Interviewer: What surface of the target does the binder cover?

Designer: The target is a DUF4180 domain-containing protein from the Terrabacteria group. A 93-residue minibinder lays its first and third helices across a mostly helical patch, where nonpolar side chains sit among charged and polar ones. All structures and binding effects here are computed, and none has been tested experimentally.

Interviewer: These are the starting sequences.

Target: MELKVVEKNKQRIVEVLSSEVVIKTPQDALDLIAEVGGYEANGVILQEHHFTPDFFELRSGVAGEILLKFSNYRVKMAVIGQFEKYKSNSLRAFIRESNRGREVFFVPDRETAISKIAG

Binder: SEQEDLKKEDRYLIKEANPLFDIYDDIQENGGSREELIKLGKEMKKVKDRLKDVIDAINNHPEFDDQLLGYRLKELYVEVKGLLEDVEFELSQ

Structure prediction before any mutation:
Amino acid sequence: MELKVVEKNKQRIVEVLSSEVVIKTPQDALDLIAEVGGYEANGVILQEHHFTPDFFELRSGVAGEILLKFSNYRVKMAVIGQFEKYKSNSLRAFIRESNRGREVFFVPDRETAISKIAG
Amino acid sequence: SEQEDLKKEDRYLIKEANPLFDIYDDIQENGGSREELIKLGKEMKKVKDRLKDVIDAINNHPEFDDQLLGYRLKELYVEVKGLLEDVEFELSQ
């Protein structure tokens, strides 16, 4: 797994640079959270392709299982992607409401991801 | 027990919400009457209010041991609340 540390507003953020799927199961999330903790970071930046497609099918339950781990360990997450391509109105509503919160963000680019986590 | 009753209600609410999402998707894709949209909004509001009540009950029971089920209900509440806002905005036009 290829990682990079980003600093903004005295906060450390781990950016995942891998080209492959890195989070398939809740255990993969726990492993990444441990890496994030090792860098004394409180946030992680991922890309849409780092997840299996089932993550974006909310009824699969995959997102809930993974996001629960990040919530429990108080690690913020930003996912970079082009989410307008999804036609599910429930997913669009979930993304919109999540972006209004403080825990998980679905954003179009890296600068927005950093700003949401650090802001 | 109260925890077991909460778990049963939680699972039931998931089954009630998913058809409402499908109805909204169908209305948006294929069109629907104002009366269909009003009915959908009433049903969504009932589910949202029940979800809020169950989530509040879970928050008052620190011994509640199914964290995944609790999180899925909060996730579902976010979805229903967001879609209901869209329905209500459309009806206000």
């Amino acid at each position: 797994m290829e990682l990079k540390v980003v600093e903004k507003n005295k906060q450390r953020i781990v950016e995942v640079l891998s080209s492959e799927v890195v989070i398939k199961t809740p255990q993969d999330a726990l492993d990444l959270i441990a890496e994030v903790g090792g860098y004394e970071a409180n946030g992680v930046i991922l890309q849409e392709h780092h997840f299996t497609p089932d993550f974006f099918e909310l009824r699969s339950g995959v997102a809930g299982e993974i996001l629960l781990k990040f919530s429990n360990y108080r690690v913020k997450m930003a996912v970079i992607g082009q989410f307008e391509k999804y036609k599910s109105n429930s997913l669009r509503a979930f993304i919109r409401e999540s972006n209004r919160g403080r825990e998980v963000f679905f954003v179009p680019d890296r600068e927005t991801a950093i700003s949401k986590i650090a802001g | 027990s109260e925890q077991e009753d909460l778990k049963k209600e939680d699972r039931y609410l998931i089954k009630e919400a998913n058809p409402l999402f499908d109805i909204y998707d169908d209305i948006q894709e294929n069109g629907g009457s104002r009366e269909e949209l009003i009915k959908l909004g009433k049903e969504m509001k009932k589910v949202k209010d029940r979800l809020k009540d169950v989530i509040d009950a879970i928050n008052n029971h620190p011994e509640f041991d199914d964290q995944l089920l609790g999180y899925r209900l909060k996730e579902l509440y976010v979805e229903v609340k967001g879609l209901l806002e869209d329905v209500e905005f459309e009806l206000s036009q």

Each candidate alters the parent sequence, meaning the best design so far. What happens with binder Glu79 to Ile?

Designer: Glu79, on the third helix, rests against target Leu58. The change brings a large predicted gain and enters the parent sequence. Isoleucine touches Leu58 and also reaches target Ser90 and Phe94. A branched hydrocarbon probably suits this largely nonpolar spot better than a carboxylate, which is costly to remove from water.

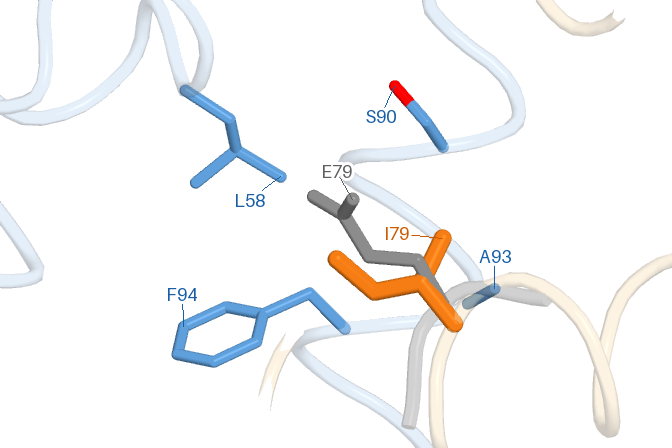
Binder Glu79 to Ile, with the old side chain gray, the new one orange, and target Leu58, Ser90, Ala93 and Phe94 blue. The close-ups each come from a single predicted structure, whose polar contacts are dashed; the text counts only contacts that most of the models share.

Interviewer: What about binder Tyr24 to Arg, on the first helix?

Designer: Tyr24 lies against target Asn89. Predicted binding is essentially unchanged, so tyrosine stays. Arginine meets the same residue, which suggests that this contact does not need an aromatic ring.

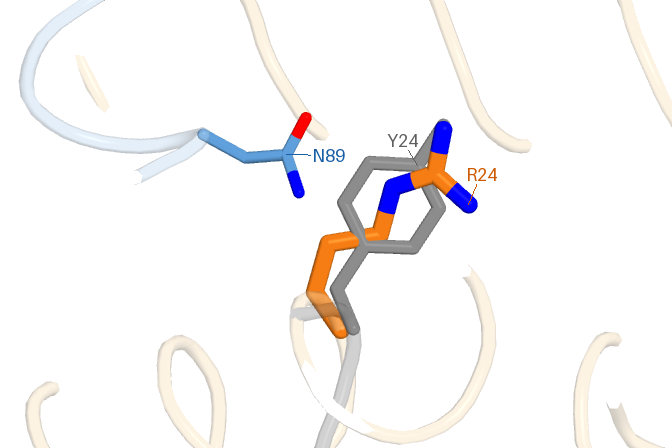
Binder Tyr24 to Arg, beside target Asn89.

Interviewer: And binder Asp10 to Ala?

Designer: Asp10 sits on the first helix with no steady contact to the target. Computed binding goes up, and Ala10 is carried forward. Alanine makes no lasting contact either, so the interface does not explain the result. Its greater tendency to form helices may help the binder hold its shape.

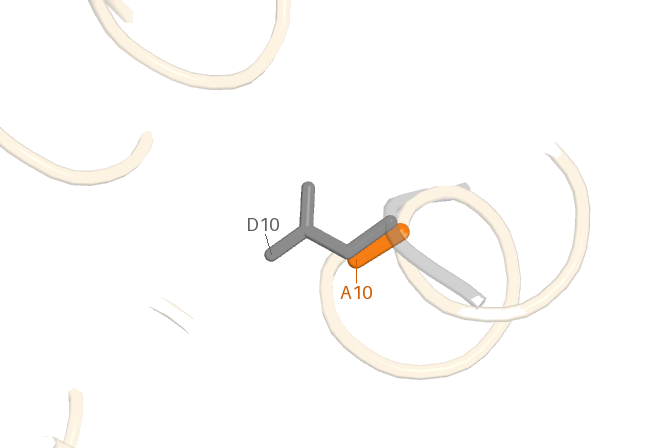
Binder Asp10 to Ala, with no target residue near enough to draw.

Interviewer: How does binder Asn18 to Glu fare?

Designer: Asn18, on the first helix, leans on target Arg59 and shares a backbone hydrogen bond with it. Expected affinity stays about the same, and the parent sequence keeps asparagine. Glutamate only grazes Arg59, forming no salt bridge despite the opposite charges, and binder Arg72 loses its hydrogen bond to the backbone of target Gly61.

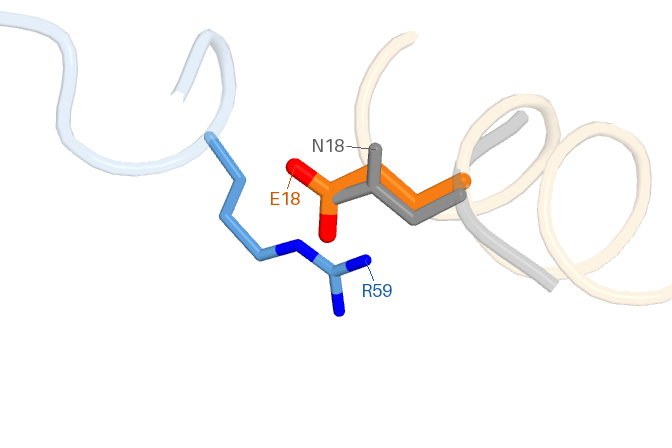
Binder Asn18 to Glu, near target Arg59.

Interviewer: What does binder Glu75 to Phe do?

Designer: Glu75, on the third helix, touches target Phe94. This candidate is a much poorer predicted binder and is set aside. The ring contacts target Leu58, Ala63, Gly64 and Phe94, but the binder's first helix loses contacts with target Arg59, Asn89 and Ser90. A rigid, bulky group may fit here only by shifting the binder.

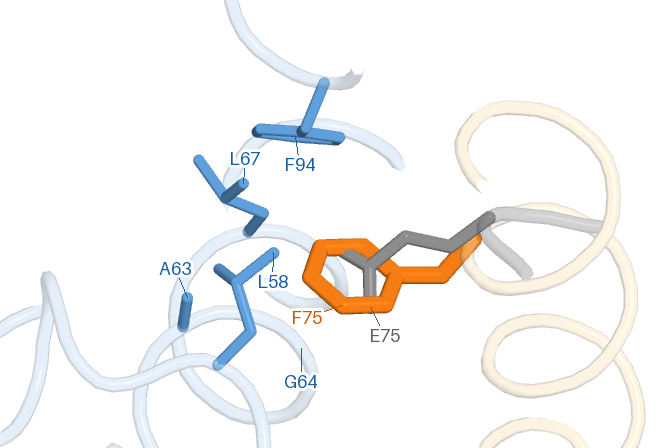
Binder Glu75 to Phe, among target Leu58, Ala63, Gly64, Leu67 and Phe94.

Interviewer: And binder Leu83 to Phe?

Designer: Leu83, on the third helix, nestles against target Asn89, Ser90 and Ala93. Computed binding goes down sharply, so leucine stays. Phenylalanine meets the same residues, while binder Asn18 and Phe21 lose their contacts. The ring is plausibly too large for the space.

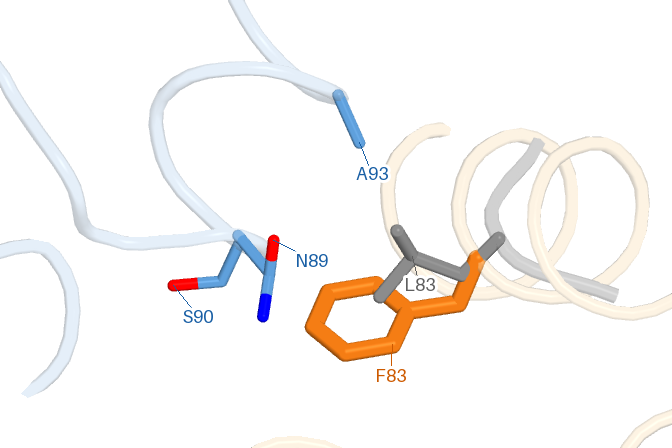
Binder Leu83 to Phe, against target Asn89, Ser90 and Ala93.

Interviewer: What follows from binder Asp22 to Met?

Designer: Asp22, on the first helix, forms a salt bridge with target Arg59. The change is expected to reduce affinity and is not kept. Methionine finds no steady partner, and neighboring binder residues Asn18 and Phe21 also lose contacts. The missing charge pair is the likely cause.

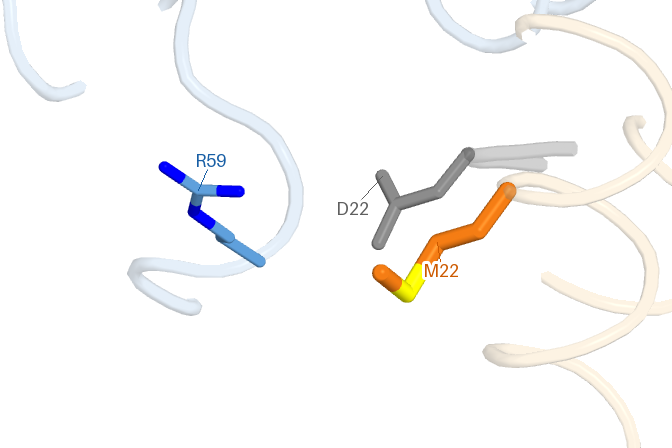
Binder Asp22 to Met, near target Arg59.

Interviewer: How about binder Leu83 to Gly?

Designer: This removes the side chain that meets target Asn89, Ser90 and Ala93. The predicted loss is large, and leucine is retained. Glycine only brushes target Ala93 and Arg96. It probably leaves a gap at the interface, and its flexibility may weaken the helix.

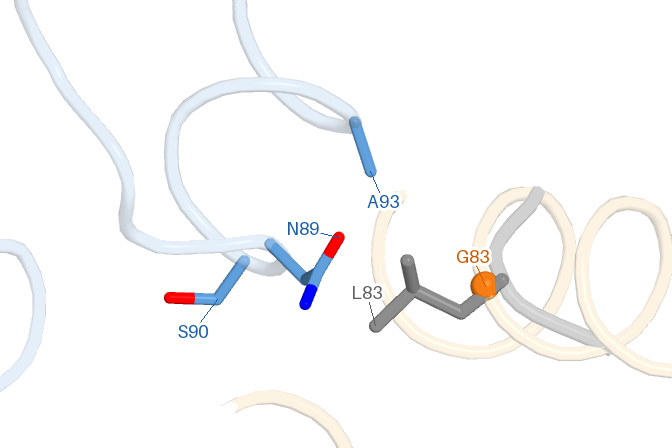
Binder Leu83 to Gly, facing target Asn89, Ser90 and Ala93.

Interviewer: What happens with binder Gln67 to Tyr?

Designer: Gln67, early in the third helix, hydrogen-bonds to target Asn72. Predicted binding is reduced, so glutamine stays. Tyrosine gives up that bond for a glancing contact with target Leu68, and the binder's hydrogen bonds to the target backbone at Gly61 and Asn89 also disappear. The flexible amide seems better placed to reach its polar partner.

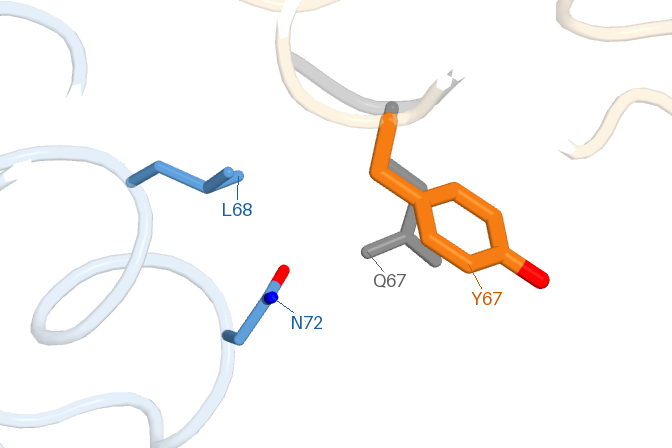
Binder Gln67 to Tyr, near target Leu68 and Asn72.

Interviewer: And binder Asp86 to Asn?

Designer: Asp86, late in the third helix, makes a salt bridge with target Arg96. Computed binding holds about level, and the parent sequence stays as it is. Asparagine hydrogen-bonds to the same arginine, so a neutral polar partner appears sufficient. Binder Asn18 and Phe21 lose their contacts here too, which cautions against blaming those losses alone in other candidates.

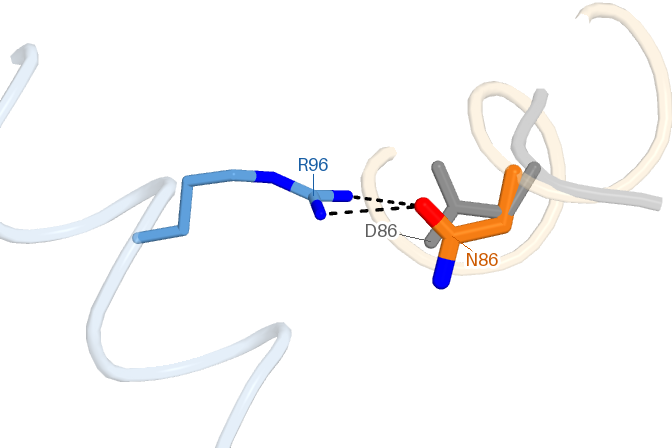
Binder Asp86 to Asn, beside target Arg96.

Interviewer: What does binder Gly82 to His do?

Designer: Gly82, on the third helix, has a backbone hydrogen bond with target Arg96. The result is a large predicted loss, and glycine remains. Histidine presses against target Ala93 and Glu97 and hydrogen-bonds to the latter, but the binder's hydrogen bonds to target Arg96, Arg59 and Gly61 are gone. The helices may approach too closely here to accommodate a ring.

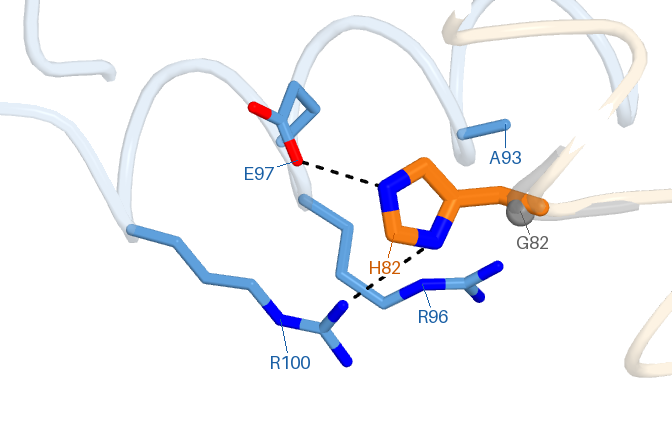
Binder Gly82 to His, among target Ala93, Arg96, Glu97 and Arg100.

Interviewer: How does binder Phe21 to Tyr fare?

Designer: Phe21, on the first helix, rests on target Ser90. Predicted binding is greatly reduced, so the change is dropped. Tyrosine still touches Ser90, and the modest contact shifts elsewhere do not explain so large an effect. One possibility is that the added hydroxyl is partly buried without a partner.

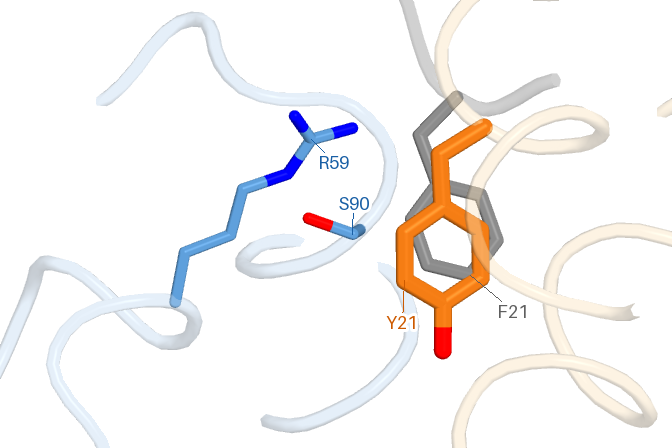
Binder Phe21 to Tyr, near target Arg59 and Ser90.

Interviewer: What about binder Glu4 to Asp?

Designer: Glu4, near the start of the first helix, has no lasting contact with the target. There is no clear predicted gain or loss, and glutamate stays. Aspartate keeps the charge and is equally uninvolved, probably leaving the interface undisturbed.

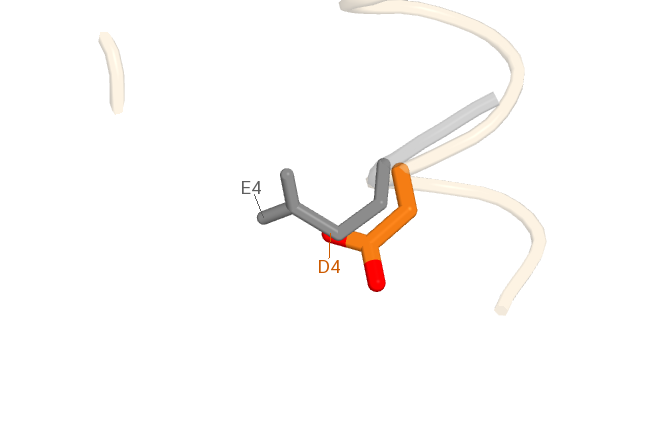
Binder Glu4 to Asp, with no target residue close enough to show.

Interviewer: And binder Ile79 to Trp?

Designer: In the current parent sequence, Ile79 contacts target Ser90 and Phe94. Tryptophan makes a far poorer predicted binder, so isoleucine stays. The modeled placement of this candidate is too uncertain for its contacts to be described. The double ring may simply exceed the space that isoleucine fills.

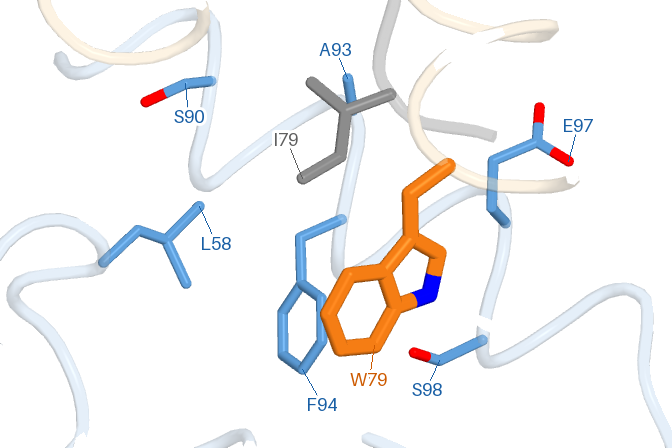
Binder Ile79 to Trp, with target Leu58, Ser90, Ala93, Phe94, Glu97 and Ser98.

Interviewer: What comes of binder Tyr24 to His?

Designer: This replaces the ring lying against target Asn89. Computed binding hardly moves, and tyrosine is kept. Histidine preserves the contact, as arginine does, so the position appears tolerant of quite different side chains.

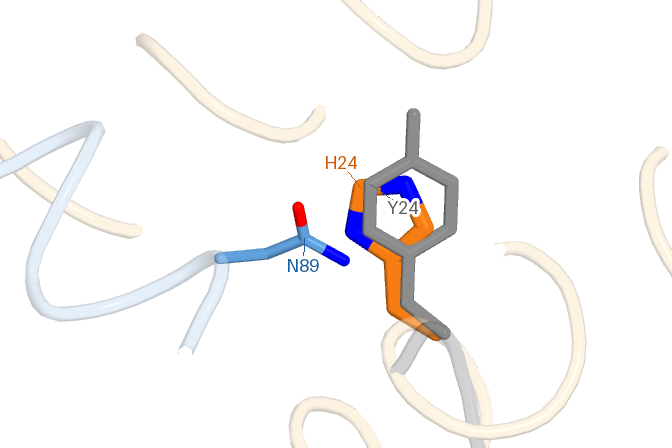
Binder Tyr24 to His, beside target Asn89.

Interviewer: How about binder Glu75 to Met?

Designer: Glu75 still sits against target Phe94. The change is expected to enhance affinity, and Met75 joins the parent sequence. Methionine keeps that contact and adds target Gly64. It is nonpolar like phenylalanine, but slimmer and more flexible, so it probably fills the space without displacing the first helix.

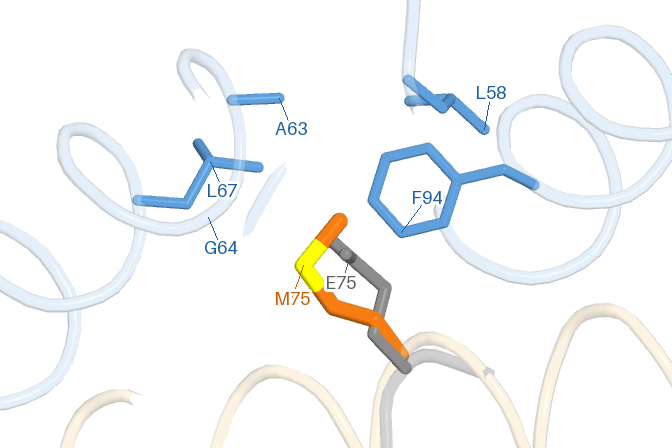
Binder Glu75 to Met, among target Leu58, Ala63, Gly64, Leu67 and Phe94.

Interviewer: What happens with binder Leu83 to Glu?

Designer: Leu83 spans target Asn89, Ser90 and Ala93. Computed binding goes down, and leucine stays. Glutamate touches Asn89 and Ser90 and hydrogen-bonds to the Ser90 backbone, but loses Ala93. That bond may not repay the cost of burying a charge. Together with phenylalanine and glycine, this points to a medium-sized nonpolar side chain.

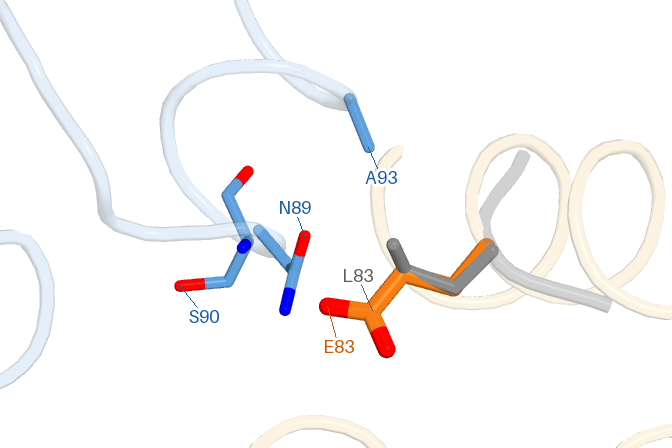
Binder Leu83 to Glu, against target Asn89, Ser90 and Ala93.

Interviewer: And binder Gly82 to Thr?

Designer: Gly82 contributes its backbone hydrogen bond with target Arg96. Predicted binding is about the same, so glycine is retained. Threonine trades that bond for contacts with target Ala93 and Glu97. There seems to be room for a small side chain, though not for one as large as histidine.

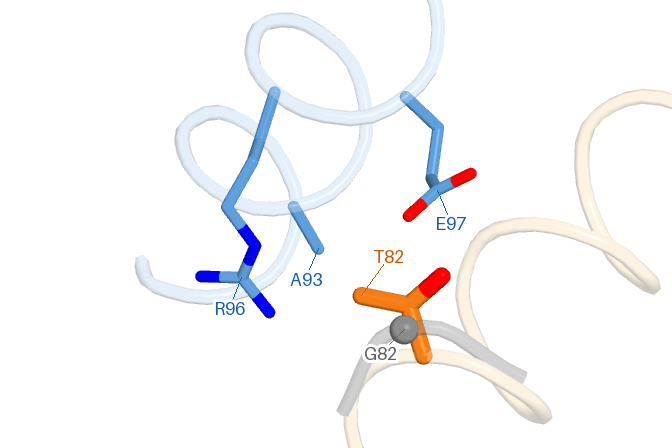
Binder Gly82 to Thr, near target Ala93, Arg96 and Glu97.

Interviewer: What does binder Leu68 to His do?

Designer: The binder's Leu68, on the third helix, lies against target Glu65 and the target's own Leu68. The change gives a predicted loss and is not kept. Histidine touches only Glu65, while binder Arg72 loses both its salt bridge to that residue and its hydrogen bond to target Gly61. The leucine pair probably supplies nonpolar contact that also helps position the arginine.

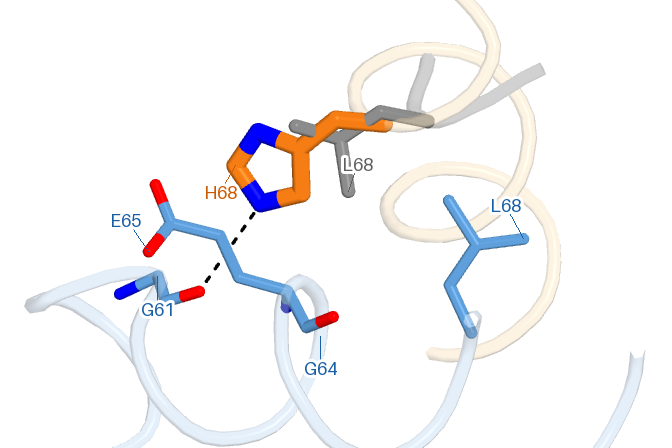
Binder Leu68 to His, with target Gly61, Gly64, Glu65 and Leu68.

Interviewer: Which design is best overall?

Designer: It combines Glu79 to Ile, Asp10 to Ala and Glu75 to Met. It is a far better predicted binder than the starting design, and its interface is modeled with confidence.

Final binder: SEQEDLKKEARYLIKEANPLFDIYDDIQENGGSREELIKLGKEMKKVKDRLKDVIDAINNHPEFDDQLLGYRLKMLYVIVKGLLEDVEFELSQ

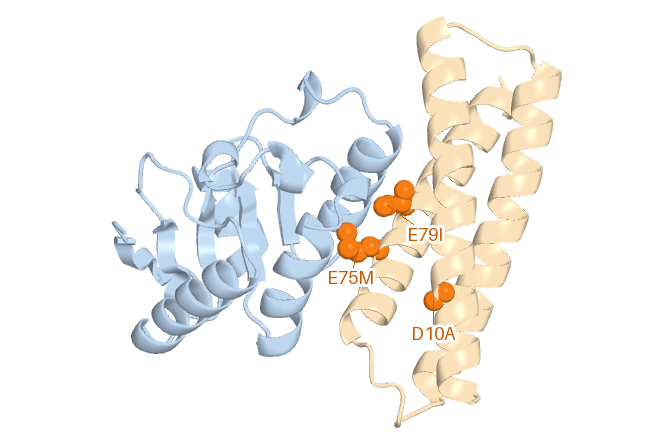
The final complex, with the target pale blue, the binder pale orange, and the side chains that differ from the start as orange spheres.

Interviewer: So what does this target want from a binder?

Designer: The predictions favor nonpolar side chains of moderate size along the binder's third helix: Met75 and Ile79 around target Phe94, Leu83 against target Asn89, Ser90 and Ala93, and Leu68 against the target's Leu68. On the first helix they favor Phe21 over tyrosine and, away from the interface, Ala10 over aspartate.

Around that core, they favor keeping binder Asp22 paired with target Arg59 and binder Gln67 with target Asn72. Either aspartate or asparagine serves at binder position 86, opposite target Arg96. Binder positions 4, 18 and 24 tolerate the changes tried, and position 82 accepts glycine or threonine. Binder Asp25, Tyr71, Arg72 and Val78 also contact the target, but no candidate tests them directly.

The predictions argue against bulky rings at binder positions 75, 79, 82 and 83, against glutamate at 75, 79 and 83, and against removing the side chain at 83. They favor a side chain that fits the available space over one that merely touches more of the target.